Side-chain requirements of a minibinder against a cupredoxin-like protein

A site built mostly from loops presents an awkward chemical problem: nonpolar side chains lie among charged groups and exposed backbone, and a partner must compensate for any water it strips from the polar atoms. The site considered here, on the EfeO-type cupredoxin-like domain-containing protein from Microvirga, was of this kind, and its partner was a helical minibinder of 84 residues.

Target sequence: MLARGLQIGTRVVAMLGLTLAAASSADSPHRAVMKAADYAPKQVRVQVGDVVEWVNQDIVAHTATASDKSWDISVTPGRSGRITMQVPGTFGYFCRYHPNMKGEIVVER

Starting binder sequence: QTALEKFIDMFISQANAVAANEDLVEDAAESNAKNFKSEKTKKRFRKVFKKVAREGLSPKKARKLFHKELKDEMLEFLRAQGFI

Co-folded model of the target and the binder:
């Protein structure tokens, strides 16, 4: 009896969510590609709350590791990894497996 | 150069880049082993990768070892990912 009693007769509720669910892509991921043991672009500018996404197009594993070690994203070939930037600042990062593979994220308010 | 040879050379290059730091040798071996599905292949890959990093094998010897131990599995991975 319990599972079938949940008829969603809340058509009015769906109306309220409609006006603001606009396809505002303000929260779309900002992408950096890992290829040829490098990041592209080398600098990514985002705002607090934005998502950065690394996409690994190489055939070896890479990381995106903050220079201050506050985050560390490991990404295998053909996969992606994400982090939400919550603190304003300029954050250098690198791949732990490739000493000269470096990038930067600028997080603005 | 074939896709397989490029794949092997990227593993050798990364193994050499991490060779001076044993924690990174272990970490890179584990991360790259995730490319393979079977636990038997993962174990074999880690062993080969770490040997190349730890023993400073010449490029020729390292290529031969990867080819001998992992050729079919690396080709299968490359096909599945669309690299070949």
């Amino acid at each position: 009896m319990l599972a079938r009693g949940l008829q969603i007769g809340t058509r009015v509720v769906a109306m309220l969510g409609l006006t603001l669910a606009a396809a505002s892509s303000a929260d779309s991921p900002h992408r950096a590609v890992m290829k040829a043991a490098d990041y592209a672009p080398k600098q990514v500018r985002v705002q607090v709350g934005d998502v950065v996404e690394w996409v690994n197009q190489d055939i070896v594993a890479h990381t995106a590791t903050a220079s201050d070690k506050s985050w560390d994203i490991s990404v295998t070939p053909g996969r992606s990894g994400r982090i939400t930037m919550q603190v304003p600042g300029t954050f250098g990062y690198f791949c732990r497996y490739h000493p000269n593979m470096k990038g930067e994220i600028v997080v603005e308010r | 150069q074939t896709a397989l040879e490029k794949f092997i050379d990227m593993f050798i290059s990364q193994a050499n880049a991490v060779a001076a730091n044993e924690d990174l040798v272990e970490d890179a071996a584990e991360s790259n082993a995730k490319n393979f599905k079977s636990e038997k292949t993962k174990k074999r890959f880690r062993k080969v990768f770490k040997k190349v990093a730890r023993e400073g094998l010449s490029p020729k010897k390292a290529r031969k070892l990867f080819h001998k131990e992992l050729k079919d599995e690396m080709l299968e991975f490359l096909r599945a990912q669309g690299f070949i």

All structures and effects on binding were computed rather than measured, and reflect a prediction model's assessment of each interface. Each candidate was compared with the parent sequence, meaning the best design up to that point. Replacements always refer to the binder.

1. M10A shortened a helix 1 methionine that lay against Asp58, Ile59 and Val60 of the target. The modelled interaction became much stronger, and the replacement was carried forward. Ala10 touched only Ile59 of the three, which suggests that the long methionine had crowded this loop or cost more to immobilize than its contacts repaid.

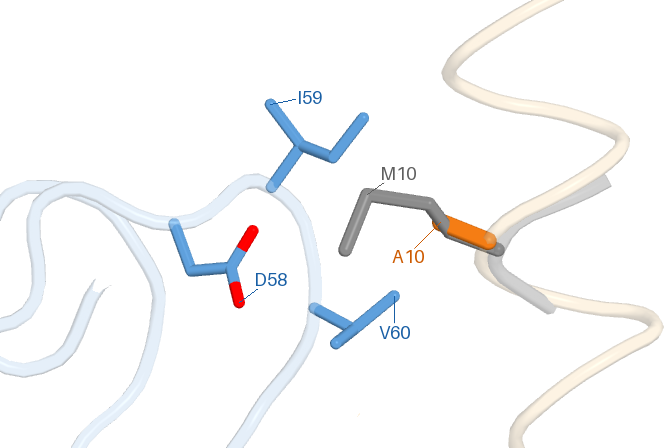
M10A beside target Asp58, Ile59 and Val60, with the old side chain in gray, the new one in orange and target residues in blue. These views use one predicted model apiece and draw its polar contacts as dashes; only those that persist from model to model count as bonds in the text.

2. A17S added a hydroxyl to a helix 1 alanine that only grazed target Tyr97. It was expected to enhance affinity and entered the parent sequence. Ser17 formed a hydrogen bond to the backbone of that tyrosine, probably satisfying an exposed polar group with little added bulk.

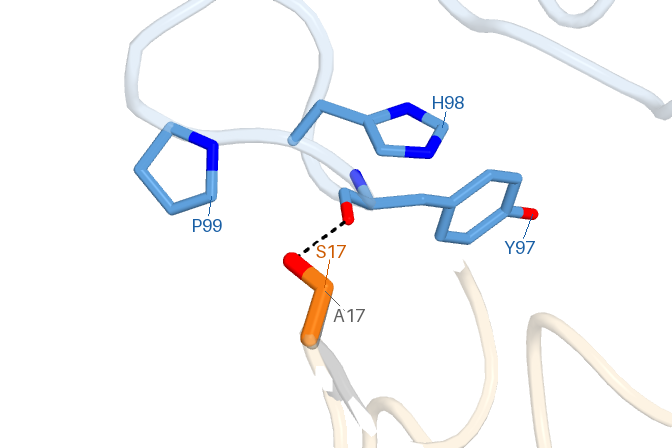
A17S with target Tyr97, His98 and Pro99.

3. F7D+N32M replaced Phe7 of helix 1, which rested on target Ile59, and Asn32 of helix 2, which hydrogen-bonded to the backbone of target Ala61. Predicted affinity fell sharply, and neither replacement was kept. The binder could not be placed reliably. A charge beside a nonpolar residue or the loss of the backbone bond could each have been responsible.

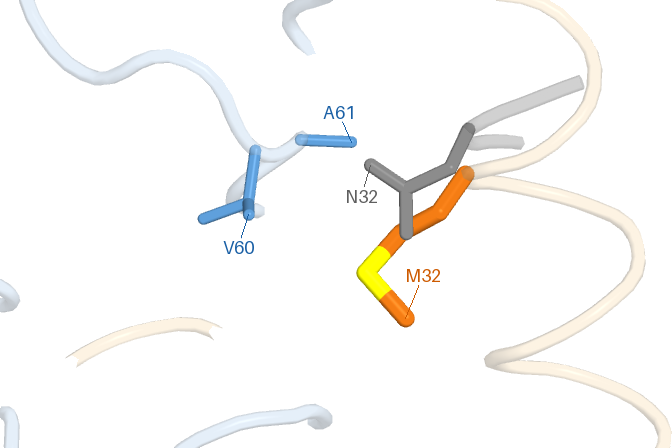
N32M with target Val60 and Ala61.

4. L24S put a small polar residue in helix 2, where leucine had leaned on target Arg96. The modelled interaction weakened, so the parent sequence stood. Ser24 scarcely reached target Arg96 and Tyr97, and presumably could not cover the arginine's hydrocarbon stem as leucine could.

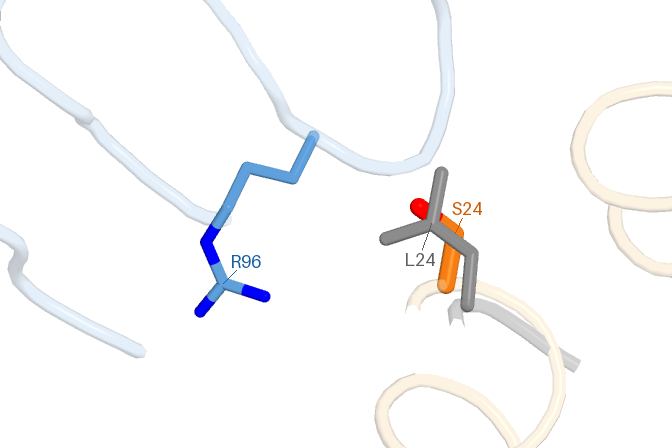
L24S next to target Arg96.

5. Q14F+L24V altered that same leucine together with Gln14 of helix 1, which contacted target Val60, Tyr97 and His98 and hydrogen-bonded to the target backbone at Ala61. The pair was expected to reduce affinity greatly and was dropped. No dependable arrangement of the complex emerged. A rigid ring at position 14 or a shorter, branched residue at 24 may have fitted poorly, but their effects were not separated.

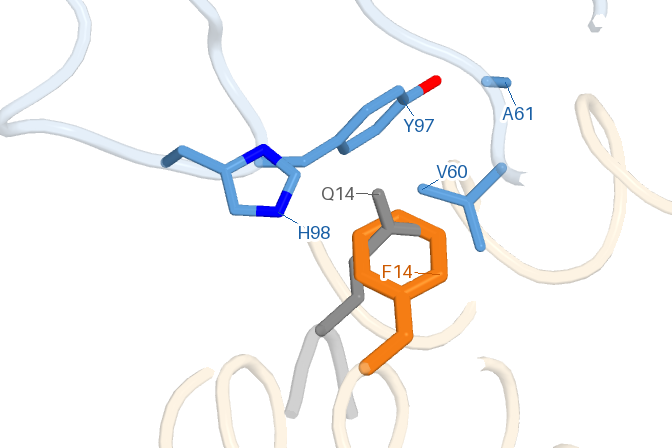
Q14F among target Val60, Ala61, Tyr97 and His98.

6. N32V exchanged the amide bonded to target Ala61 for a branched hydrocarbon. The modelled interaction became far weaker, and Asn32 stayed. This replacement alone left the binding geometry uncertain, plausibly because valine offers no side-chain hydrogen bond to the target backbone.

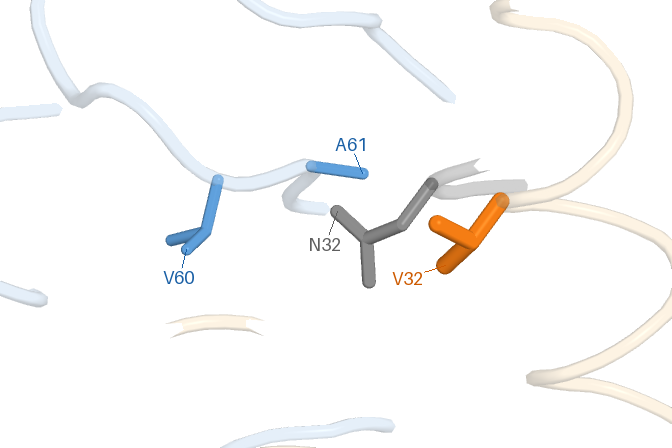
N32V near target Val60 and Ala61.

7. S31Q lengthened a helix 2 serine that touched and hydrogen-bonded to target Tyr97. Predicted affinity rose, and this candidate became the parent sequence. Gln31 gave up both interactions and lay against Ser74 on a target strand. Its longer reach may have helped, although the contacts do not show why the exchange was favorable.

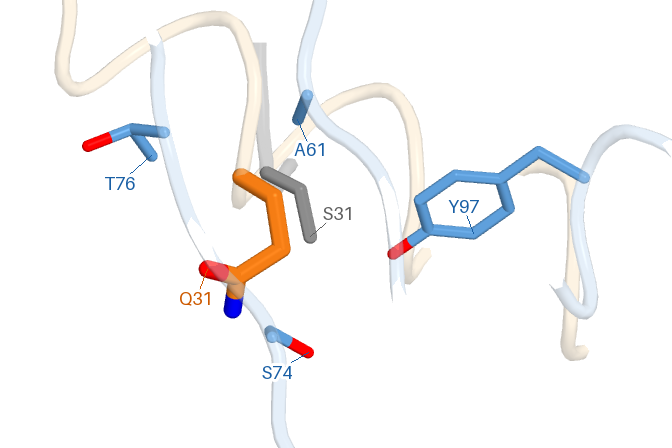
S31Q with target Ala61, Ser74, Thr76 and Tyr97.

8. Q14M removed the helix 1 amide that bonded to target Ala61 and sat against target Val60, Tyr97 and His98. The modelled interaction was essentially unchanged, and the parent sequence was retained. Met14 kept only the contacts with Val60 and Tyr97. Flexible nonpolar packing apparently made up for the lost hydrogen bond.

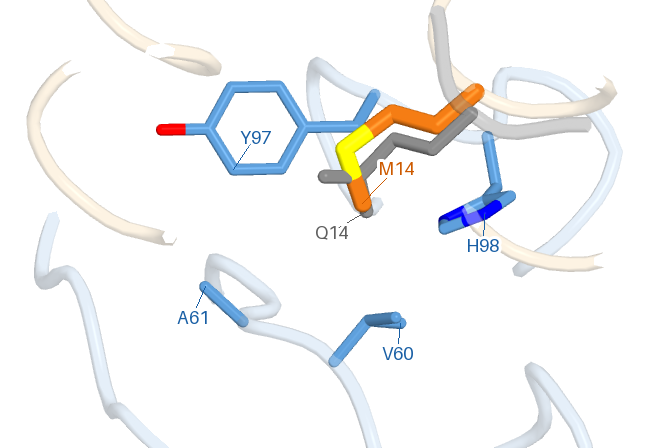
Q14M among target Val60, Ala61, Tyr97 and His98.

9. L24Q substituted a polar amide for the leucine lying on target Arg96. It was expected to reduce affinity substantially and was not adopted. Gln24 still lay on the arginine, so lost contact was not the explanation. Taken with the serine result, this suggested that nonpolar character mattered here.

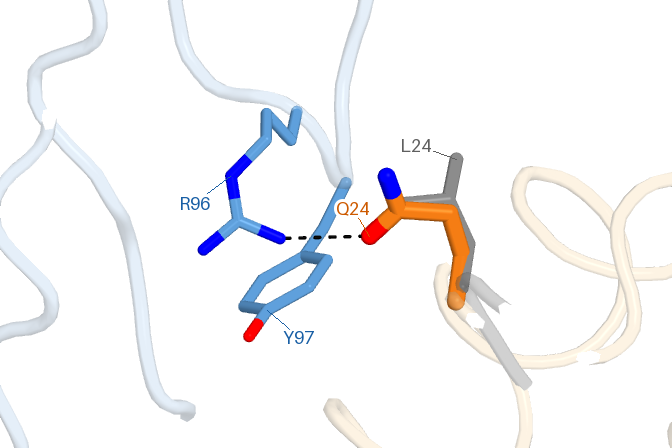
L24Q beside target Arg96 and Tyr97.

10. Q31F introduced an aromatic ring where glutamine met target Ser74. The modelled interaction weakened greatly, leaving Gln31 in place. Phe31 touched the same serine, so the contacts alone do not account for the loss. A bulky, rigid hydrocarbon may suit this polar spot less well than serine or glutamine.

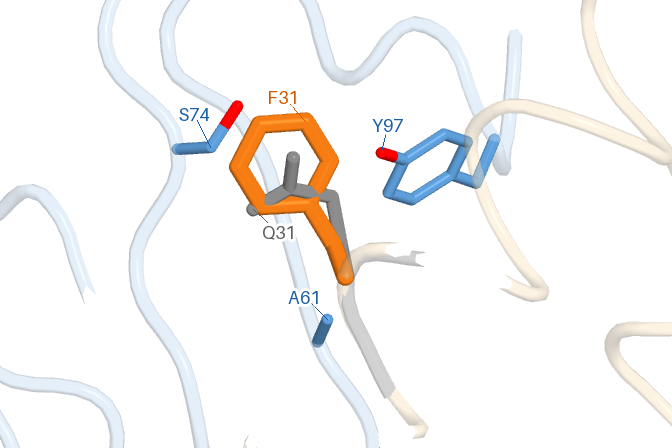
Q31F with target Ala61, Ser74 and Tyr97, the old binder superimposed on the new pose.

11. F7L+Q14M changed two helix 1 residues, the phenylalanine on target Ile59 and the glutamine contacting target Val60, Ala61, Tyr97 and His98. The modelled interaction grew stronger, and both replacements were carried forward. Leu7 still met target Ile59, while Met14 lay against target Val60 and Tyr97. Because Q14M alone had been neutral in the same parent sequence, the gain probably came from a better fit of leucine, either by itself or in concert with methionine.

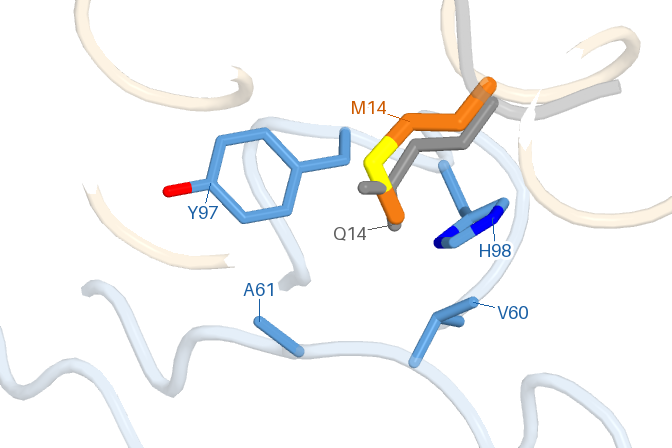
Q14M, one of the paired replacements, with target Val60, Ala61, Tyr97 and His98.

12. Q81M replaced a helix 4 glutamine that only brushed target Pro77 and Gly78. Expected affinity stayed about level, and the replacement was not kept. Met81 made equally marginal contact, so the position was probably too peripheral for its polarity to matter.

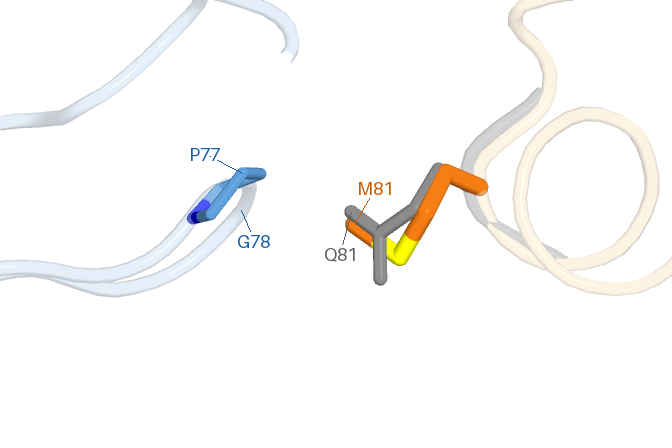
Q81M near target Pro77 and Gly78.

13. L24P+N32H replaced two helix 2 residues, the leucine against target Arg96 and the asparagine bonded to target Ala61. The candidate was expected to reduce affinity severely and was set aside. Its position on the target could not be established. Proline can distort a helix, and histidine may not reproduce asparagine's bonding geometry, so either could have contributed.

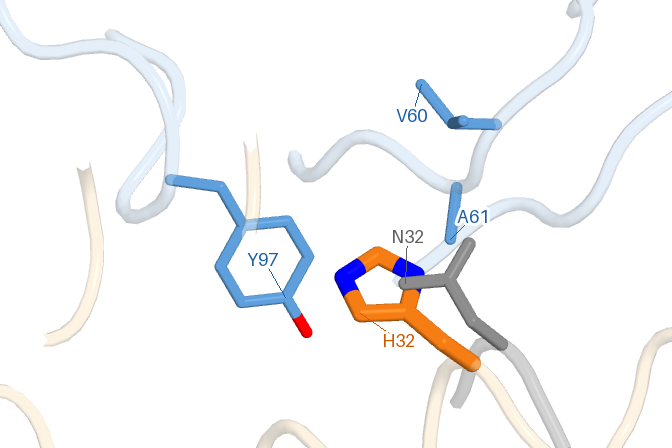
N32H with target Val60, Ala61 and Tyr97, the variant superimposed on the earlier design's pose.

14. A28G deleted a helix 2 methyl group that sat against target Tyr97. The modelled interaction became weaker, and alanine was retained. Gly28 hardly met the tyrosine. It likely left a small gap, and its flexibility may also have loosened the helix.

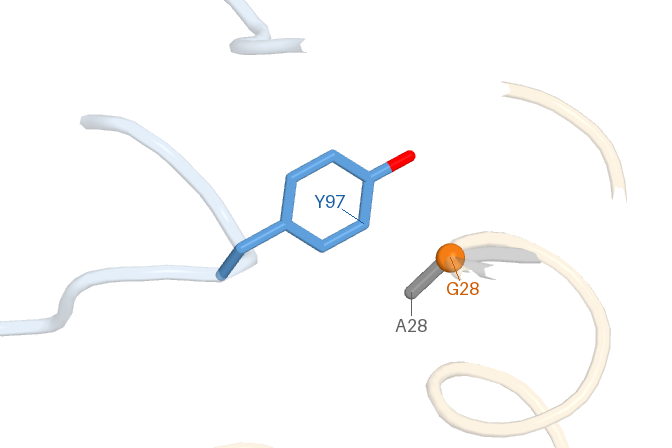
A28G beside target Tyr97.

15. K6R swapped one positive side chain for another at a helix 1 position that skimmed target Ile59. Predicted affinity showed no appreciable change, and Lys6 remained. Arg6 likewise made little contact, as seems reasonable for a conservative replacement at the rim.

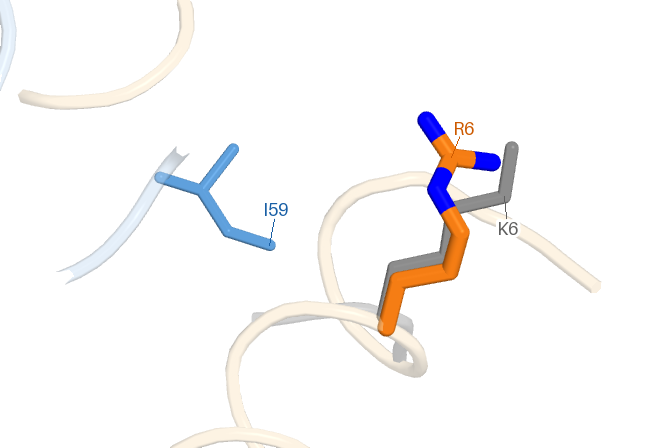
K6R near target Ile59.

16. S17Y+D27T replaced the serine bonded to the backbone of target Tyr97, along with Asp27 of helix 2. The aspartate formed a salt bridge with target Arg96 and both touched and hydrogen-bonded to that tyrosine. The pair was expected to reduce affinity and was not carried forward. Binder Tyr17 lay against target Tyr97 and Pro99, and binder Leu24 gained contact with Tyr97, but Thr27 scarcely reached either of the aspartate's partners. The added packing seemingly failed to repay the lost polar interactions, though neither replacement could be blamed alone.

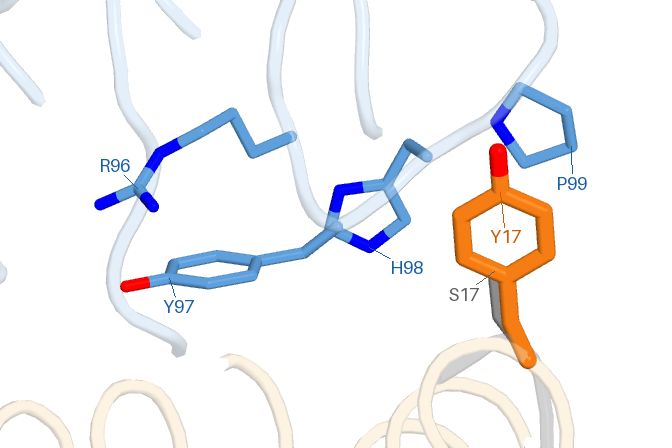
S17Y with target Arg96, Tyr97, His98 and Pro99.

17. N32L put a hydrocarbon of similar size in place of the asparagine bonded to target Ala61. The modelled interaction was far weaker, and the parent sequence was kept. No trustworthy placement of the binder was obtained. Since leucine roughly preserves asparagine's shape and suits a helix, the missing amide was the likeliest cause.

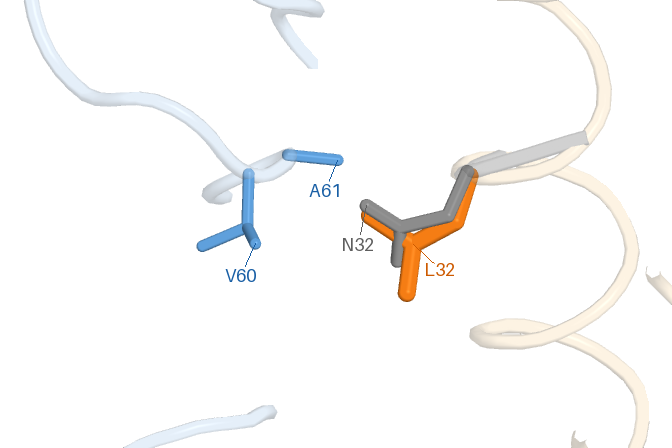
N32L with target Val60 and Ala61, the variant superimposed on the earlier design's pose.

The best design overall was candidate 11, which carried F7L+M10A+Q14M+A17S+S31Q. Its interface was predicted with confidence, and its modelled interaction was much stronger than that of the starting binder.

Final binder sequence: QTALEKLIDAFISMANSVAANEDLVEDAAEQNAKNFKSEKTKKRFRKVFKKVAREGLSPKKARKLFHKELKDEMLEFLRAQGFI

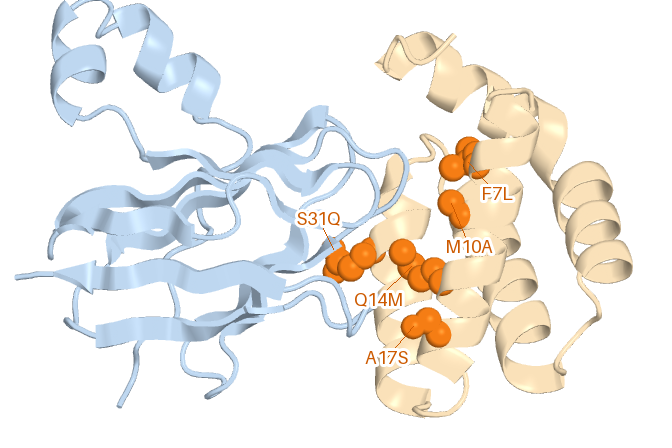
The whole final complex, with the target in pale blue, the binder in pale orange and side chains that differ from the start as orange spheres.

Along binder helix 1, the predictions favored modestly sized nonpolar residues against target Ile59, namely Leu7 and especially Ala10. Position 14 accepted glutamine or methionine against target Val60 and Tyr97, while a small hydroxyl at 17 reached the tyrosine's backbone.

On helix 2, the clearest preference was for Asn32, bonded to the backbone of target Ala61. The predictions also favored nonpolar Leu24 on target Arg96, the methyl of Ala28 on target Tyr97, and flexible, polar Gln31 by target Ser74. Binder Asp27 complemented the arginine's charge, although it was never varied alone. Binder Phe11, Val18, Lys34, Asn35, Phe77 and Phe83 completed the interface but went untested, and the replacements at rim positions 6 and 81 made little difference.

The predictions argued against methionine at 10, polar residues at 24, glycine at 28, phenylalanine at 31 and nonpolar substitutes for Asn32. Overall, they favored compact packing around the target's loops, joined to well-placed hydrogen bonds with their backbone.